# Fitting a helical minibinder to a methionine-rich surface

How does a small protein grip a surface where flexible, oily methionines alternate with polar glutamines? Burying nonpolar side chains is generally favorable, but any polar group covered along the way must be compensated for the water it loses. This is the problem posed by the bacterial nucleoid-associated protein IME97_10130.

Target sequence: MDMNAIMRQAQEMQQKMSQVQEELAGKTVTASVGGGMVTATVNGKNELLSLQIEKEVIDPEDPAMLEDLVVSAVNEALRKAQAMAQSEMRKLTGGMNIPGLS

Our minibinder has 88 residues and meets the target mainly through two helices.

Starting sequence: SEEELERQVERAQASFAVLMEKLIELAEDPDAPIPGVVVVDEDDDDVTVSFPPDATFEEKYDVLMDLANKALDRIIRLARQLLEARAQ

Here is the predicted structure of the unmutated complex.
């Protein structure tokens, strides 16, 4: 085994994996539902960063409508974040020599 | 011993390769079931990592990425130790 080559390859992969994780944490996606009445923002690590809710959907007599819109907005934003994470992972695997693969 | 360190490096490399294979599967299919994967931990012990059937893409991705990073850290540490031992 060439331990110098193994160590260099592992360090290079570590740098690339760190870049993917940092880019995901720094990237955001948004989703709006109900014609823009509820907007959710998440990042690439699936953290919910914000909700914007228009006053027109806030009705104490019918809270279920707001609840449904929020669930829909957050779920759509999470689907977009998942697609973004898949894209970043493809970049990692598409350009790399993976240590330990024959 | 140097032979033991080489063996541990080989096992850590194989563990990293398996983890990357599973990450590739997730990148192609976010709903891919991962019924369990055998990896090597920090003490050179075999450990099975399993996900419940309802585990999300994010849960699987986060665990597998963390384990892959730990495998790389261990490879670097062991390779450095072996190089130092050979220089003596």
């Amino acid at each position: 085994m060439d331990m110098n080559a193994i160590m260099r390859q592992a360090q290079e992969m570590q740098q690339k994996m760190s870049q993917v994780q940092e880019e995901l944490a720094g990237k955001t996606v948004t989703a709006s539902v109900g014609g823009g009445m509820v907007t959710a923002t998440v990042n690439g690590k699936n953290e919910l960063l914000s909700l914007q809710i228009e006053k027109e959907v806030i009705d104490p007599e019918d809270p279920a409508m707001l609840e449904d819109l929020v669930v829909s907005a957050v779920n759509e934003a999470l689907r977009k974040a998942q697609a973004m994470a898949q894209s970043e992972m493809r970049k990692l695997t598409g350009g790399m020599n993976i240590p330990g693969l024959s | 011993s140097e032979e033991e360190l080489e063996r541990q490096v080989e096992r850590a490399q194989a563990s990293f390769a398996v983890l990357m294979e599973k990450l590739i599967e997730l990148a192609e299919d976010p709903d891919a079931p991962i019924p369990g994967v055998v990896v090597v931990d920090e003490d050179d012990d075999d450990v099975t990592v399993s996900f419940p059937p309802d585990a999300t893409f994010e849960e699987k991705y986060d665990v597998l990425m963390d384990l892959a990073n730990k495998a790389l850290d261990r490879i670097i540490r062991l390779a450095r130790q072996l190089l130092e031992a050979r220089a003596q």

We compare each variant with the best design so far, and every swap is in the binder. All structures and binding effects here are computed estimates that only experiments could confirm.

## 1. L72H and I76T

On binder helix 2, L72 rests against target A10, M13 and Q14, and I76 against target M7, A10 and Q11. Can histidine and threonine take their places?

Prediction: The pair is predicted to be severely damaging, and we keep the starting design. No reliable bound arrangement emerges. Both swaps add polarity, probably disrupting a hydrophobic patch, though we cannot divide the blame.

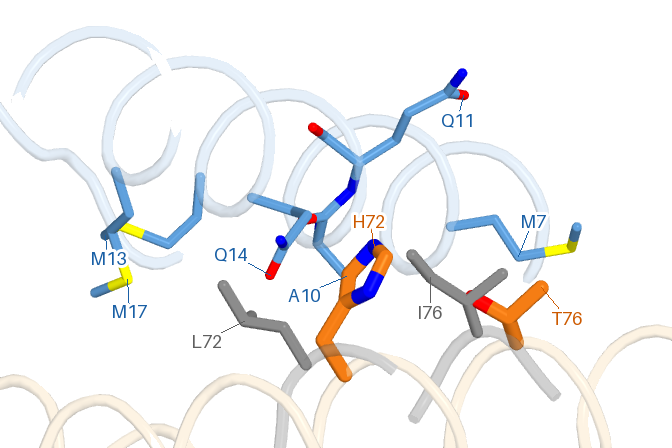
L72H and I76T near target M7, A10, M13 and Q14, with old side chains gray, new ones orange and target residues blue. In every panel, a dashed line is a polar contact in that particular model; the text goes by what most predictions agree on, which may be fewer bonds.

## 2. Q13Y and P30D

Binder Q13, on helix 1, touches target I6, while P30, in a loop, lies against target Q82 and Q86. What happens with tyrosine and aspartate there?

Prediction: Predicted binding is essentially unchanged, so neither swap is kept. Y13 meets target P99, which binder F16 releases. D30 hydrogen-bonds to target Q82 and still touches Q86. The gains and losses may simply cancel.

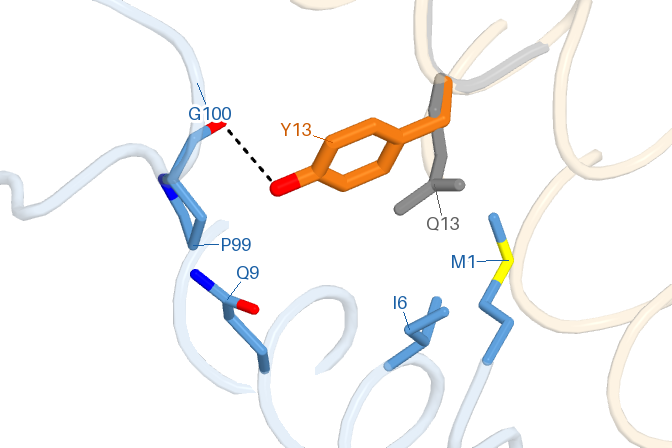
Q13Y with target I6, P99 and G100.

## 3. E28D and F57S

Binder E28, on helix 1, forms a salt bridge with target R90, and F57, on helix 2, covers target Q82, A85 and Q86. What if both side chains shrink?

Prediction: The swaps are predicted to be tolerated, but the start stays ahead by default. D28 keeps the salt bridge, and S57 hydrogen-bonds to target Q82. Binder F16 loses target M17 and P99, and binder Y61 loses target L24. The new hydrogen bond may offset some lost packing.

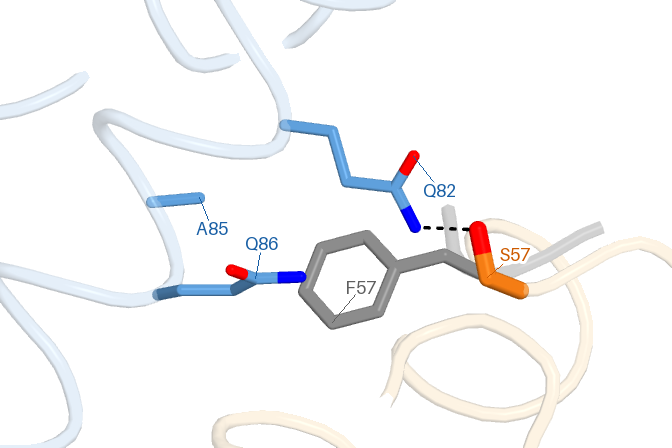
F57S beside target Q82, A85 and Q86.

## 4. I76N

Return to binder I76, which sits against target M7, A10 and Q11. Asparagine is similar in size and could pair with a glutamine. Will it serve?

Prediction: This swap is expected to reduce affinity sharply and is dropped. The binder can no longer be placed with confidence. Because the swap comes alone, position 76 is responsible, probably because an amide is costly to bury where isoleucine supplies nonpolar contact.

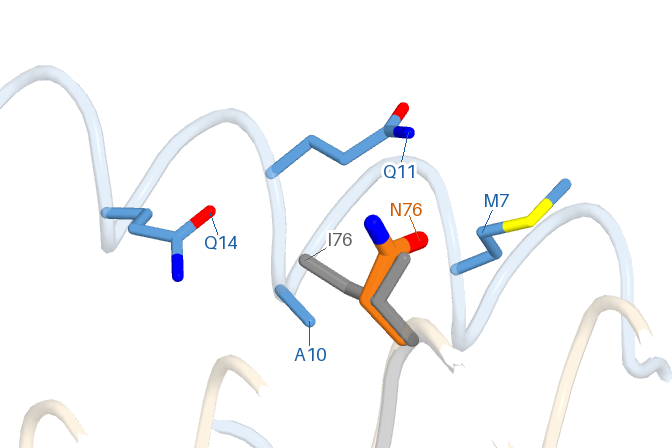
I76N laid onto the earlier design's pose, with target M7, A10, Q11 and Q14.

## 5. V9A and L72E

Binder V9, on helix 1, touches target M3, and L72 lies among target A10, M13 and Q14. How does the design fare with the first trimmed and the second charged?

Prediction: It is far less likely to bind, by the model, and is set aside. There is no dependable complex to inspect. A buried charge at position 72 is the likelier cause, although V9A may contribute.

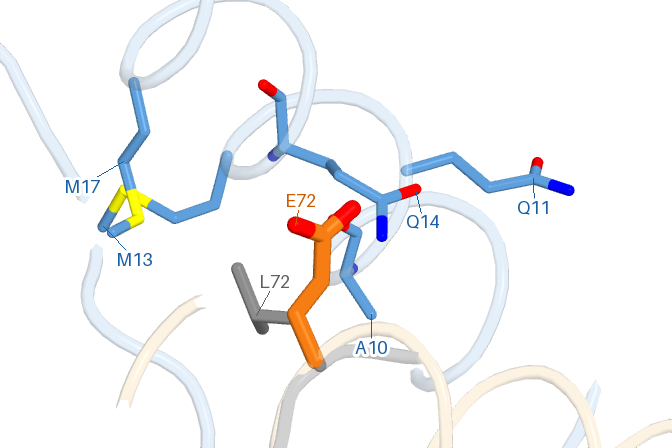
L72E laid onto the earlier design's pose, with target A10, M13, Q14 and M17.

## 6. A17L

Binder A17, on helix 1, contacts G100 and L101 in the target's tail. What does a larger hydrophobic side chain do here?

Prediction: The swap is predicted to be neutral, and alanine stays. L17 reaches target I98 instead, but binder M20 loses that same residue and binder F16 loses target M17. The added bulk seems only to redistribute contact.

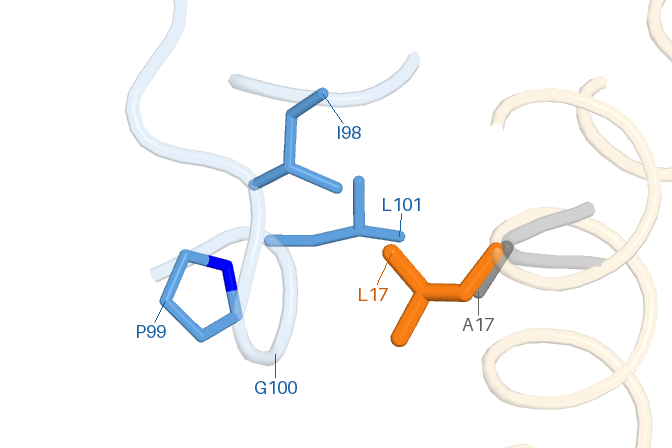
A17L beside target I98, P99, G100 and L101.

## 7. E10F and R80M

Binder E10, on helix 1, touches target M1, while R80, on helix 2, only grazes target M7 and Q11. What comes of making both hydrophobic?

Prediction: Predicted binding is about the same, and neither swap carries forward. M80 settles against target M7, but F10 finds no lasting partner and binder F16 loses target P99. Extra nonpolar surface probably helps little unless it adds to the overall fit.

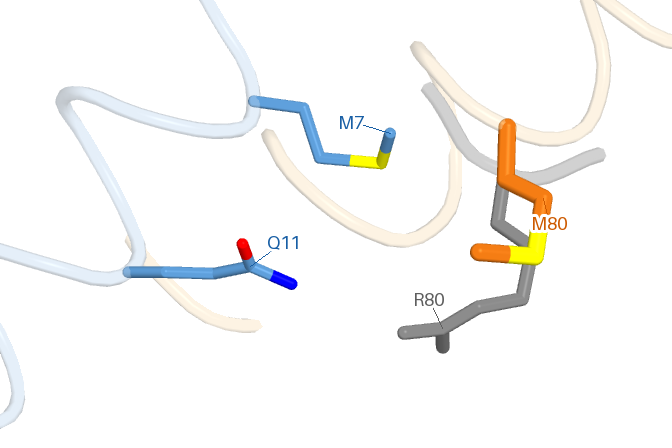
R80M with target M7 and Q11.

## 8. Q13R and L72H

Binder Q13 contacts target I6, and L72 contacts target A10, M13 and Q14. How does H72 fare alongside R13, with I76 left intact?

Prediction: The combination is predicted to be strongly deleterious and is discarded. Its bound position is uncertain. Every design replacing L72 has fared badly, suggesting a need for nonpolar contact there, though each also carries a second swap.

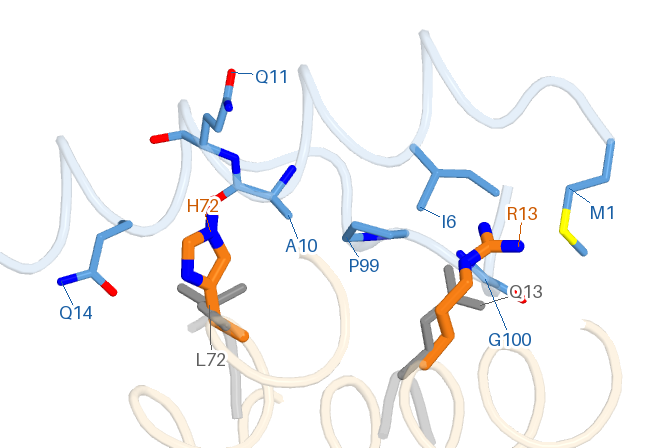
L72H and Q13R with target I6, A10, Q14 and P99.

## 9. E6Y and A17I

On binder helix 1, E6 brushes target M1 and M3, and A17 meets target G100 and L101. Do an aromatic ring and a branched side chain change matters?

Prediction: Both together are predicted to be tolerated, without a gain worth keeping. Y6 lies against target M3, I17 only skims the target's tail, and binder N69 gains a backbone hydrogen bond with target Q14. As with leucine, enlarging position 17 brings no evident benefit.

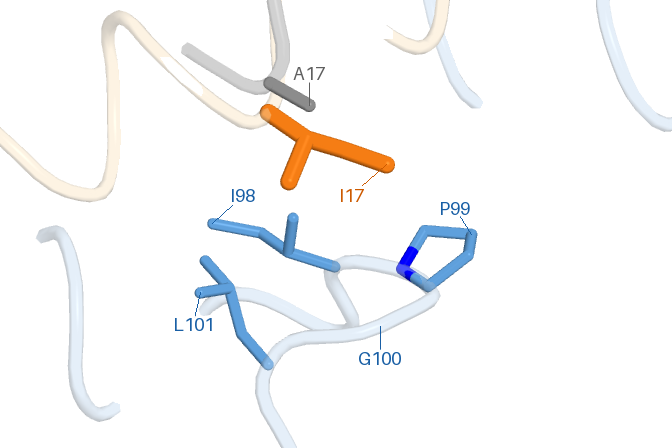
A17I near target I98, P99, G100 and L101.

## 10. E58Q

Binder E58, on helix 2, touches and hydrogen-bonds to N46 in a target loop. What if we keep its shape but remove its charge?

Prediction: The swap is predicted to be advantageous, making this the best design so far. Yet Q58 loses the hydrogen bond and only brushes target G44, K45 and N46, so contacts do not explain the gain. Perhaps a neutral side chain is cheaper to withdraw from water here.

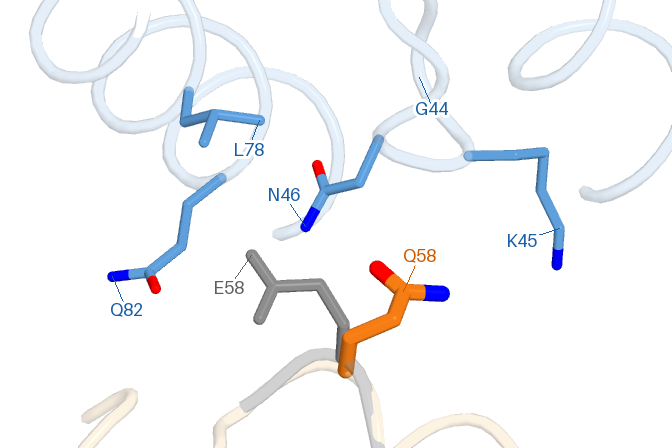
E58Q beside target G44, K45 and N46.

## 11. A27R and D29A

Binder A27, near the end of helix 1, makes backbone hydrogen bonds with target Q86 and R90 and touches M89. Binder loop residue D29 grazes target Q86. What follows from adding a positive charge and removing a negative one?

Prediction: Predicted binding is greatly reduced, so we stay with design 10. R27 hydrogen-bonds to target T93 and packing grows elsewhere, but the backbone bond with target R90 disappears and the two arginines sit close together. Repulsion plausibly outweighs the gains, and removing D29 may worsen it.

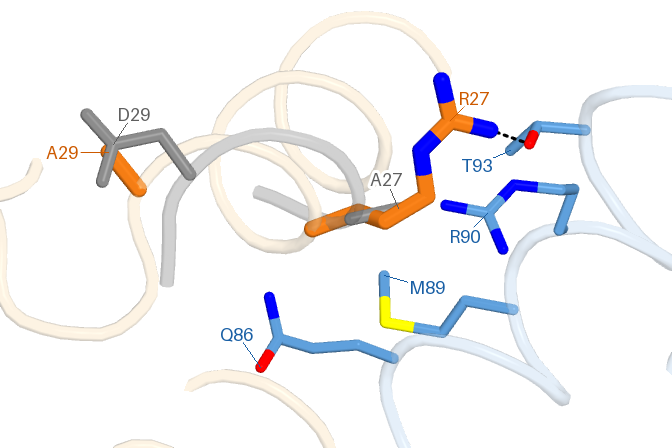
A27R and D29A with target Q86, M89, R90 and T93.

## 12. Q58Y and L82V

Binder Q58 makes only glancing contact with target G44, K45 and N46. Far along helix 2, L82 touches target M3. What if the first grows and the second shrinks?

Prediction: The pair is expected to enhance affinity, and both swaps carry forward. Y58 lies against target K45, N46, Q82 and A85 and hydrogen-bonds to the backbone of G44, A81 and Q82. V82 still touches target M3, while binder E6, M20 and F57 pick up target M3, L92 and M89, respectively. Tyrosine, bridging a target loop and helix, is the likely contributor, but it is not tested alone.

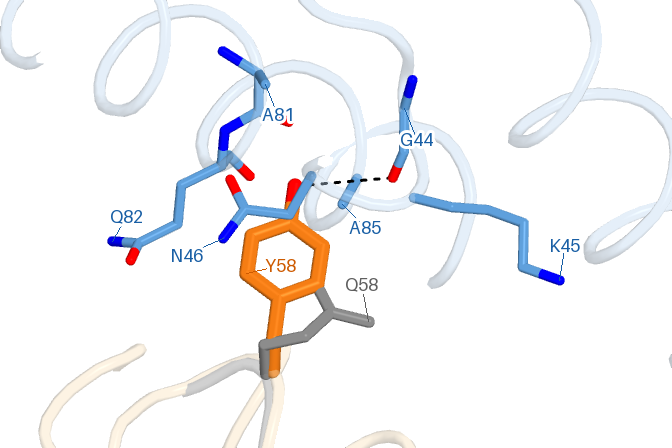
Q58Y among target G44, K45, N46, A81, Q82 and A85.

## 13. E28D

Binder E28 still pairs with target R90. Does shortening it by one carbon matter when nothing else changes?

Prediction: The swap is predicted to be neutral, and glutamate remains. D28 preserves the salt bridge, and binder L26 gains contact with target M89. The long arginine can presumably adjust to either acid.

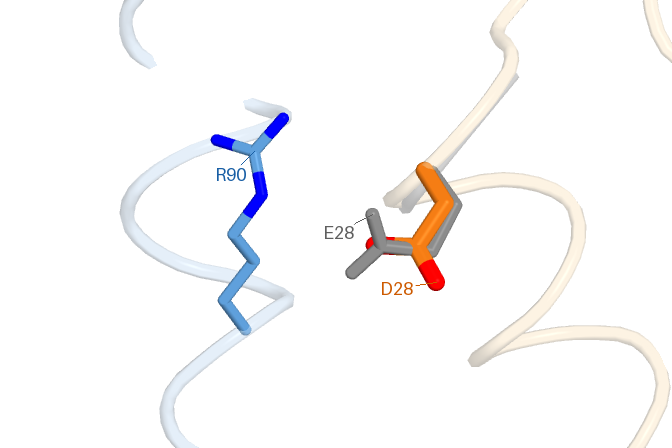
E28D with target R90.

## 14. I24A and P30G

Binder I24, on helix 1, leans on target T93, and P30 on target Q82 and Q86. What happens when both are cut down?

Prediction: Predicted binding is improved, and this becomes the best design so far. A24 still reaches target T93, while G30 retains little contact. Farther away, binder Q13 hydrogen-bonds to the backbone of target P99 and touches L101, and binder A17 trades target L101 for I98. Binder V9 and Q13 both release target I6. Less bulk or a freer loop may let helix 1 settle differently, but neither swap can claim the credit alone.

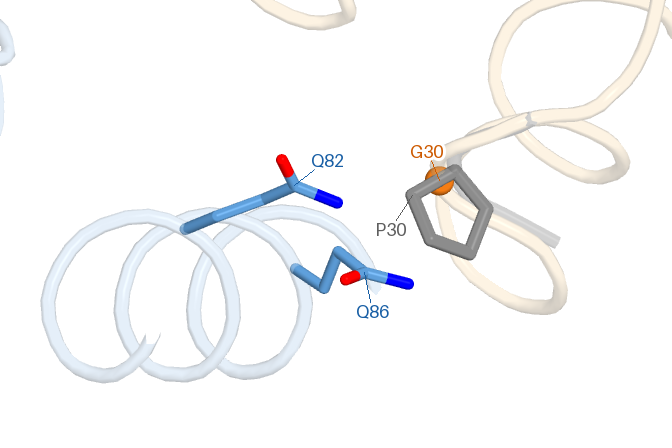
P30G beside target Q82 and Q86.

## 15. F16Y and E28A

Binder F16, on helix 1, nestles against target M13, I98 and P99, while E28 now scarcely reaches target Q86 and R90. What if we add a hydroxyl to one and strip the acid from the other?

Prediction: The design is about as likely to bind, by the model, and is not adopted. Y16 keeps target I98 and P99 but loses M13, and A28 stays peripheral. Binder A68 and N69 lose target M17, while N69 gains a hydrogen bond to target Q14. The acid at position 28 appears dispensable in this setting.

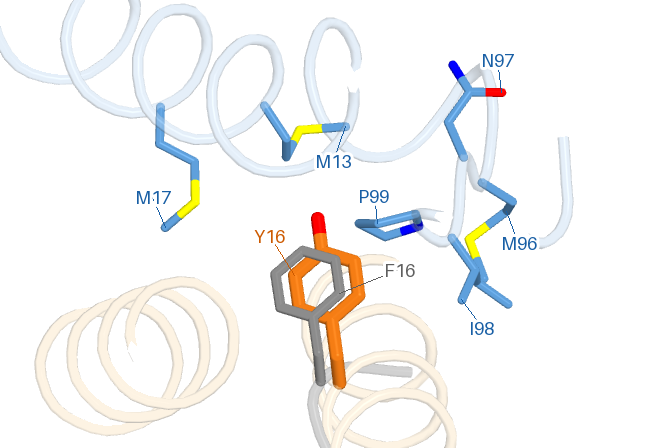
F16Y with target M13, M17, I98 and P99.

## 16. L23R and G30P

Binder L23, on helix 1, rests on target M89, and G30 lightly contacts target Q82 and Q86. How do an arginine and a restored proline fare?

Prediction: The pair is predicted to be deleterious and is not kept. R23 hydrogen-bonds to the backbone of target M89 and touches L92, P30 meets target Q86, and Y58 regains its bond to the backbone of target Q82. However, binder M20, A24 and L26 lose target L92, T93 and M89, respectively. A charge among nonpolar neighbors, a stiffer loop or both may unsettle helix 1.

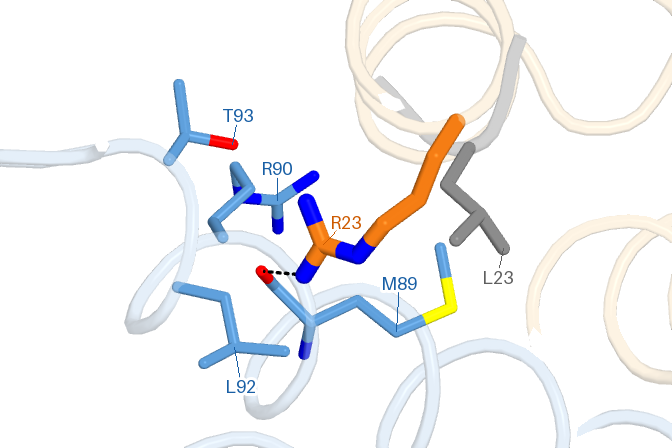
L23R near target M89, R90, L92 and T93.

## What does this target want from a binder?

The best overall is design 14, which carries I24A, P30G, E58Y and L82V and is predicted to bind far better than the start, with a confidently modelled interface.

Final sequence: SEEELERQVERAQASFAVLMEKLAELAEDGDAPIPGVVVVDEDDDDVTVSFPPDATFYEKYDVLMDLANKALDRIIRLARQVLEARAQ

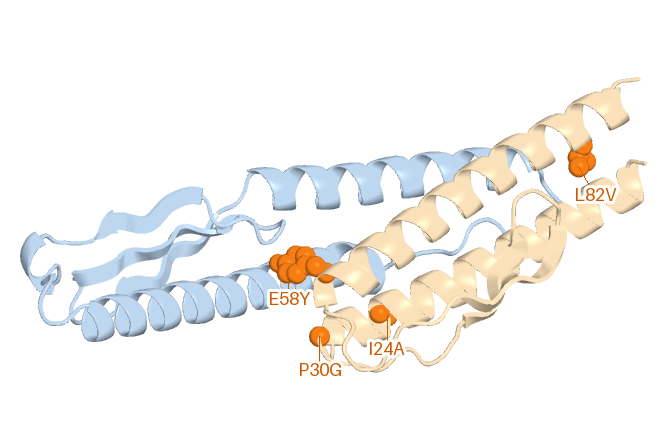
The final complex, with the target pale blue, the binder pale orange and side chains that differ from the start as orange spheres.

The predictions favor a hydrophobic face spread across both binder helices. On helix 2, L72 and I76 cover the target helix around A10, and polar replacements are best avoided, with the most direct evidence at 76. Binder Y61 and M65 add packing, though neither is varied. On helix 1, an aromatic ring at 16 and nonpolar M20 and L23 meet the target around I98 and M89.

At binder position 58, the predictions favor an uncharged side chain, with tyrosine offering both packing and hydrogen bonds to the target backbone. They also favor small residues at 24 and 30, taken together, and retaining alanine at 27. Arginine at 23 or 27, near target M89 and R90, appears only in designs predicted to bind less well. Binder positions 17, 28 and 57 seem more forgiving, and extra bulk or an extra hydrogen bond does not by itself ensure better predicted binding.